# Fitting a minibinder to a mixed hydrophobic and polar surface

A site that mixes greasy side chains with charges and exposed backbone poses a double problem: a binder has to cover the hydrocarbon without stranding polar groups away from water. The target here, an XRE family transcriptional regulator from Paenibacillus, offered such a surface, with leucine and methionine on helices near acidic residues and polar loops.

Target sequence: MTRIQFRLVEARKKNGLTPNQVSEATGIDMRTLSGLEKGVLRPDPEKLSKLAKLYEVSVDWLRGHINNPKTTLSEDEKAAANAITSYDLAAFLEQPFEHNGKPLNREAKKKLYVMAQLLLDQDD

Starting 66-residue minibinder: PSIEELFVKTVSGKASSEEAKEFFRKLAKEPGGLTFMRQLAYIMVRRGSKNEKLLKALEEVLEENN

All structures and binding effects here were computed, and would need experiments to confirm them. Each step mutated the template, meaning the best design so far, and was compared with it.

## The central helix and its neighbours

Step 1 made Gln39Asn in the binder's third helix, where glutamine hydrogen-bonded to the backbone of target Glu77 and lay against Ala81 and Phe97. Predicted recognition of the target was intact, and the template stayed. The shorter asparagine only grazed these residues, suggesting that the hydrogen bond was dispensable.

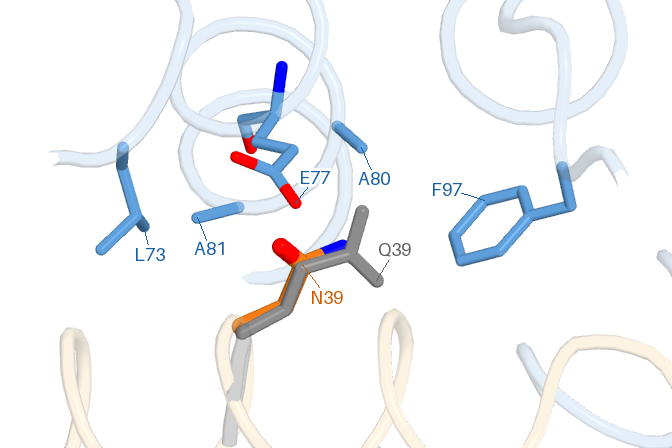
Gln39Asn near target Glu77, Ala81 and Phe97, with the old side chain gray, the new one orange and target residues blue. These views use one predicted model apiece and draw its polar contacts as dashes; the discussion ignores those that don't recur across predictions.

Step 2 combined Phe23Val and Leu27Phe in the second helix, where the old residues touched target Leu119 and Met115, respectively. Following these mutations, modelled binding was essentially unchanged, and neither was kept. Val23 had no stable contact, while Phe27 still met target Met115.

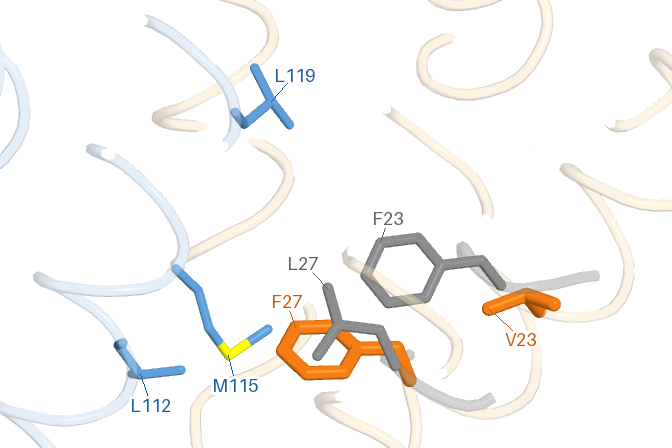
Phe23Val and Leu27Phe near target Leu112, Met115 and Leu119.

Step 3 made Val11Ile, Gln39Phe and Ser49Ile. Val11 had touched target Leu118 and Leu119, while Gln39 and Ser49 had hydrogen-bonded to target Glu77 and Asp123. The predicted change in binding was a decrease, so the set was dropped. Ile11 kept both leucines, Phe39 met target Phe92 and Phe97, and Ile49 merely brushed target Asn67. Lost hydrogen bonds or added bulk may have hurt, but no single mutation could be blamed.

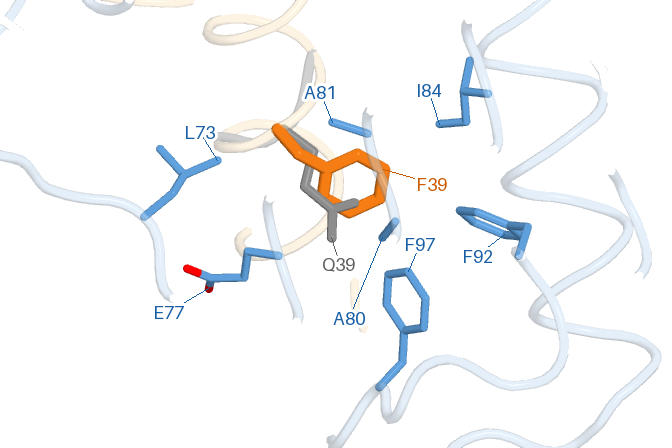
Gln39Phe near target Glu77, Phe92 and Phe97.

Step 4, Phe36Val, replaced a ring nestled against target Leu112, Met115, Ala116 and Leu119. The computed interface was likely equal to that of the template, which was retained. Valine reached target Phe97 and Leu112, and binder Leu40 picked up target Ala116, perhaps compensating.

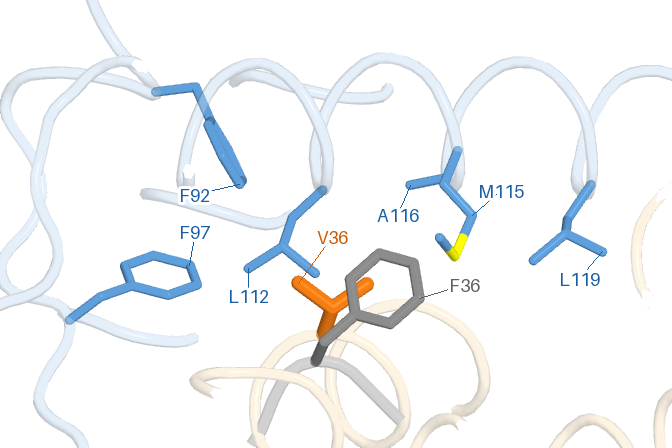
Phe36Val near target Phe97, Leu112, Met115 and Ala116.

Step 5 paired Gln39Leu, beside target Glu77, with Ile43Met, where isoleucine touched target Ala81, Ile84, Thr85 and Leu120. In this variant, predicted recognition held steady, and the template stood. Leu39 rested on target Glu77 and Phe97, and Met43 kept all of isoleucine's partners, consistent with some freedom in hydrophobic shape.

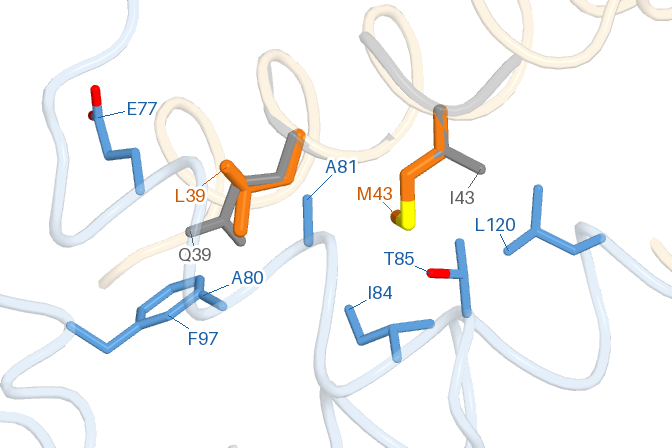
Gln39Leu and Ile43Met near target Glu77, Ile84, Phe97 and Leu120.

## The binder's loops and nearby packing

Step 6 joined Gly32Asp to Phe36Val. The glycine backbone had hydrogen-bonded to target His99, and Phe36 had covered the patch around target Leu112. Following the pair, predicted binding was severely impaired, and both were discarded. The binder could not be placed reliably on the target. Since Phe36Val alone was tolerated, Asp32 was the likely cause, alone or in combination, perhaps because the loop needed glycine's flexibility.

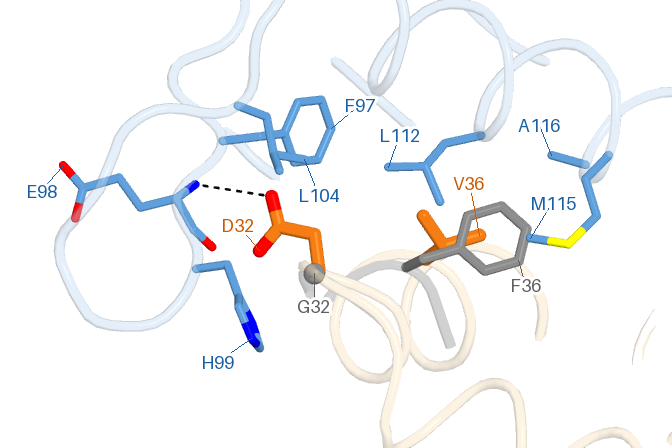
Gly32Asp and Phe36Val with target Phe97, His99 and Leu112.

Step 7 made Phe36Trp at that same patch, along with Lys50Phe, where lysine grazed target Asp123. Computed binding decreased, and the pair was left behind. Trp36 kept the old ring's partners and hydrogen-bonded to the backbone of target Leu112, while Phe50 remained peripheral. These contacts did not explain the decline.

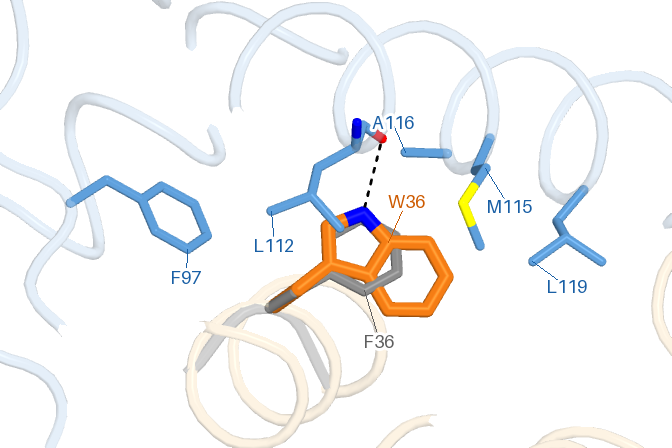
Phe36Trp near target Leu112, Met115, Ala116 and Leu119.

Step 8, Lys50Arg, changed only that lysine at the fringe of target Asp123. The modelled interface was likely on a par with the template's, so lysine stayed. Arginine also scarcely reached the aspartate, which may be why it mattered little.

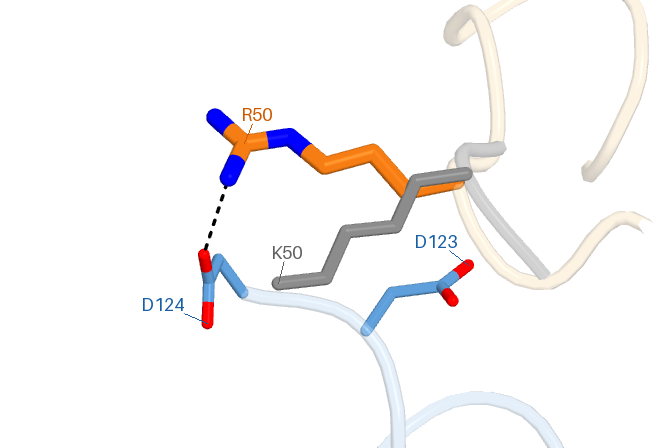
Lys50Arg near target Asp123 and Asp124.

Step 9 combined Val11Ala and Pro31His. Valine had touched target Leu118 and Leu119, and proline had leaned on target His99. Predicted recognition was better, and this variant became the template. Ala11 retained only target Leu118, but His31 hydrogen-bonded to the backbones of target Phe97 and Lys102 while contacting His99, Lys102 and Leu104. Pairing with exposed loop backbone was a plausible benefit, although this step did not separate the mutations.

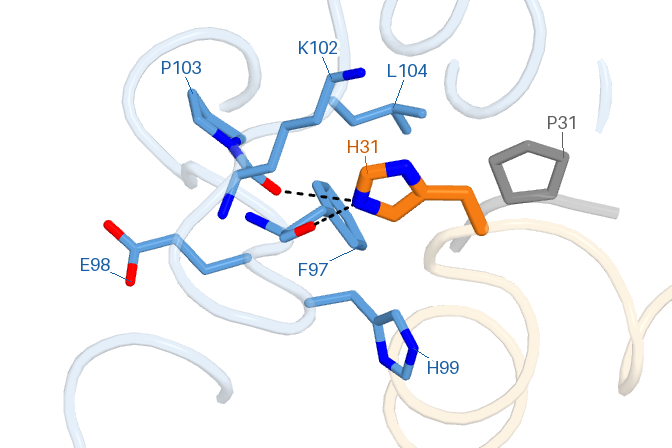
Pro31His near target Phe97, His99, Lys102 and Leu104.

## The target's polar loops and leucine patch

Step 10, Glu59His, altered a fourth-helix residue that hydrogen-bonded to target Asn67. Following the mutation, modelled binding was greatly impaired, and glutamate stayed. His59 made no lasting contact, and binder Gln39 and Tyr42 lost contacts too. The glutamate may have helped to position the whole binder.

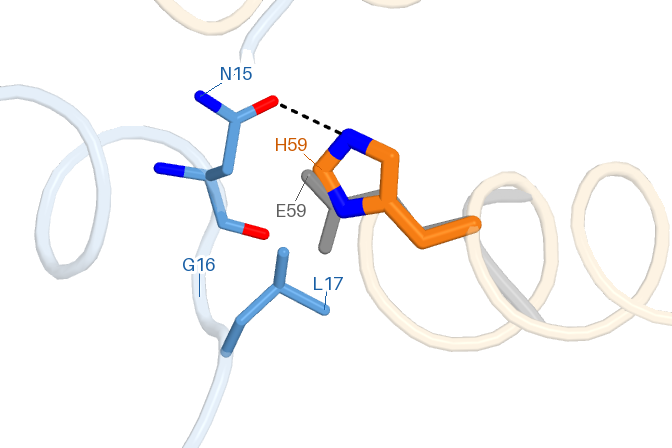
Glu59His, with the old binder laid onto the new pose and target Asn15, Gly16 and Leu17 drawn.

Step 11 made Ala11Asp, where alanine touched target Leu118. No real change in binding was predicted, and alanine was retained. Aspartate touched the same leucine, suggesting a position exposed enough to keep a charge in water.

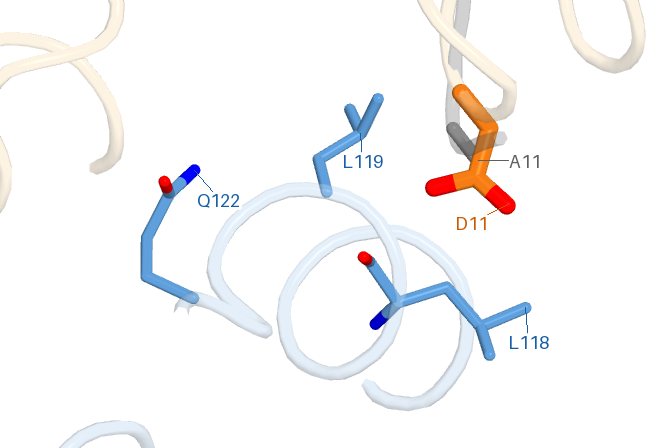
Ala11Asp near target Leu118, Leu119 and Gln122.

Step 12, Phe7Asn, replaced a first-helix ring spanning target Met115, Leu118 and Leu119. The computed interface was likely far worse than the template's, and the mutation was rejected. Asn7 reached only target Met115, which binder Phe23 and Leu27 no longer touched. A small polar amide probably could not cover this greasy surface.

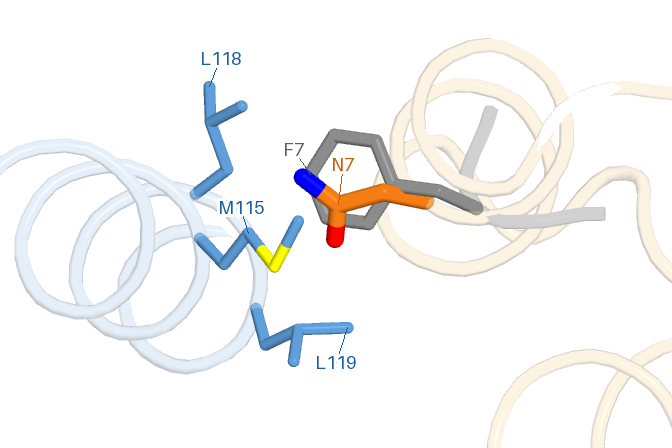
Phe7Asn near target Met115, Leu118 and Leu119.

Step 13 made Val45Asp in the third helix, where valine lay against target His65, Ile66 and Asn67. In this variant, predicted recognition improved, and Asp45 joined the template. It hydrogen-bonded to the backbones of target Asn67 and Asn68 and to the Asn67 side chain, which binder Glu59 no longer bonded. A carboxylate can accept hydrogen bonds from loop amides, which likely suited this spot better than hydrocarbon.

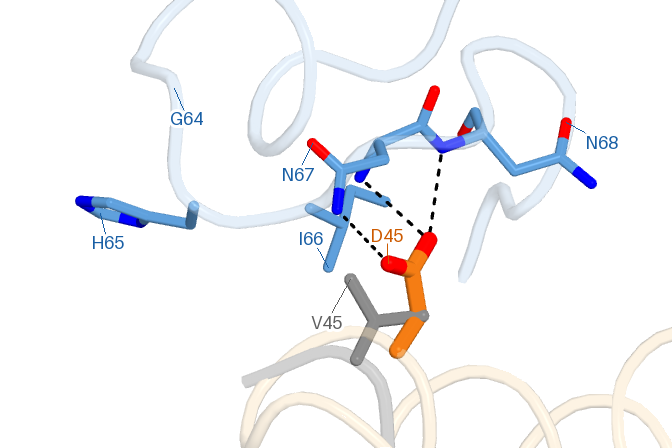
Val45Asp near target His65, Ile66, Asn67 and Asn68.

Step 14, His31Pro, reverted the histidine that touched target His99 and Leu104 and bonded to the Lys102 backbone. Following the reversal, modelled binding was impaired, so histidine remained. Proline, which cannot donate a hydrogen bond, touched only target His99. This isolated change supported a contribution from His31 in step 9.

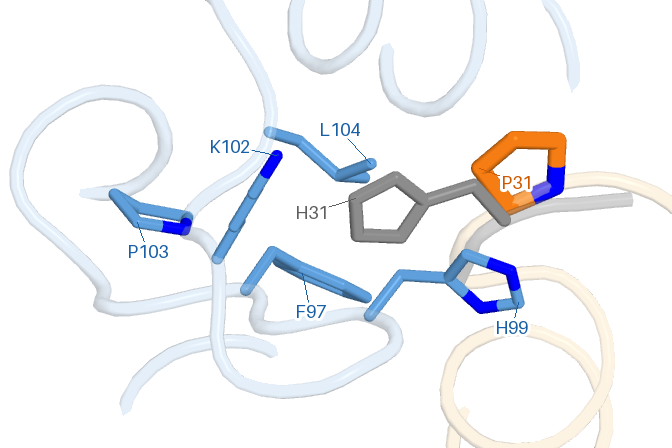
His31Pro near target His99, Lys102 and Leu104.

Step 15 made Thr10Ile, where threonine rested on target Leu119. Predicted binding fell, and threonine stayed. Isoleucine touched the same leucine, while binder Leu27 lost target Met115 and binder Gln39 lost its hydrogen bond. The extra bulk may have shifted the fit, though the local contact gave no explanation.

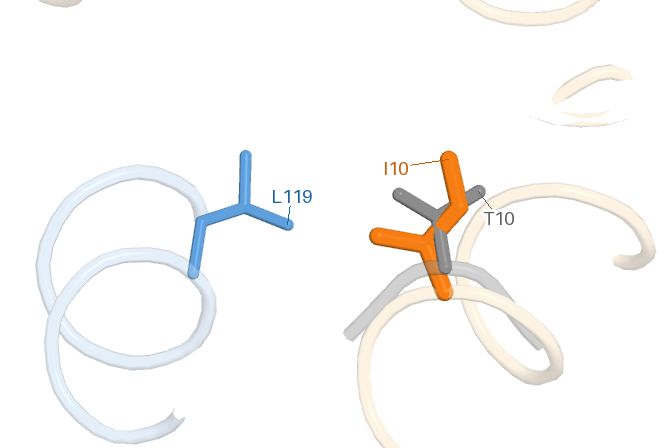
Thr10Ile beside target Leu119.

## Along the central helix and its flanks

Step 16 combined Thr35Ser, Gln39Ile and Leu54Tyr. Thr35 and Gln39 had both contacted target Glu77 and Phe97, while Leu54 skimmed target Leu119 and Gln122. The computed interface was likely better than the template's, and all three were carried forward. Ser35 hydrogen-bonded to target Glu77, Ile39 fitted against target Glu77, Ala80, Ala81 and Phe97, and Tyr54 met target Gln122. Binder Tyr42 and Arg46 also gained hydrogen bonds to target Asp60 and His65. Both packing and polar pairing may have helped, with no mutation individually creditable.

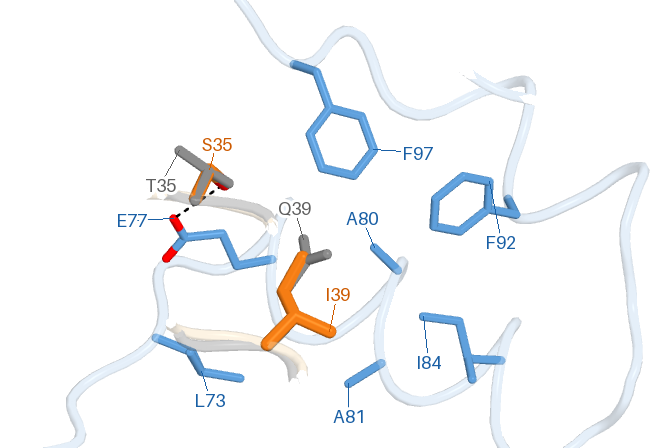
Thr35Ser and Gln39Ile near target Glu77, Ala80, Ala81 and Phe97.

Step 17 paired Ala11Thr with Phe36Leu. Alanine had only grazed target Leu118, Leu119 and Gln122, while phenylalanine covered target Leu112, Met115 and Ala116. Predicted recognition was about the same, and the template stood. Thr11 engaged target Leu118 and Leu119, whereas Leu36 gave up target Ala116, so gains and losses may have cancelled.

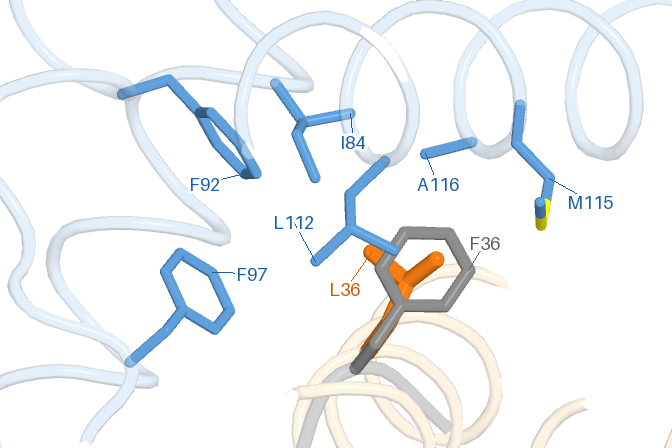
Phe36Leu near target Leu112, Met115 and Ala116.

## The whole interface

The best design came from step 16 and was predicted to bind far better than the start. It carried Val11Ala, Pro31His, Thr35Ser, Gln39Ile, Val45Asp and Leu54Tyr.

Final sequence: PSIEELFVKTASGKASSEEAKEFFRKLAKEHGGLSFMRILAYIMDRRGSKNEKYLKALEEVLEENN

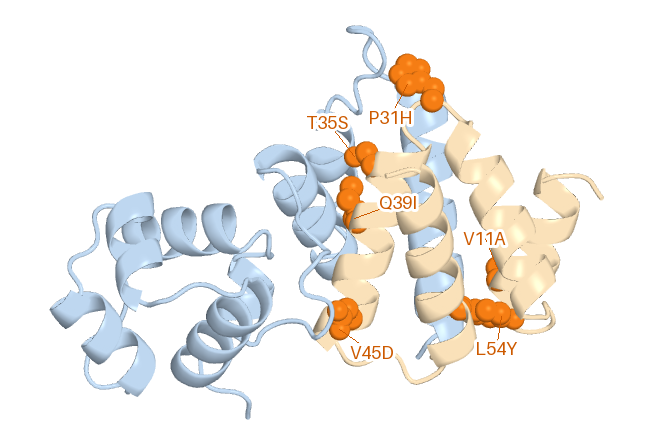
The final complex, with the target pale blue, the binder pale orange and side chains that differ from the start as orange spheres.

The predictions favored hydrophobic cover for the target's helices, notably a large nonpolar side chain like binder Phe7 over target Met115, Leu118 and Leu119. Binder Phe36, Ile39, Leu40 and Ile43 extended that cover, with some latitude at positions 36, 39 and 43. Ser35, Ile39 and Tyr54 were favored as a set.

At the target's loops, the predictions favored hydrogen-bonding partners: histidine at binder position 31 for the backbone around target Lys102, and carboxylates at binder positions 45 and 59 for target Asn67 and Asn68. Binder position 11 was permissive. The changes to avoid in the binder were a small polar residue at 7, isoleucine at 10, proline at 31, histidine at 59 and probably aspartate in place of Gly32.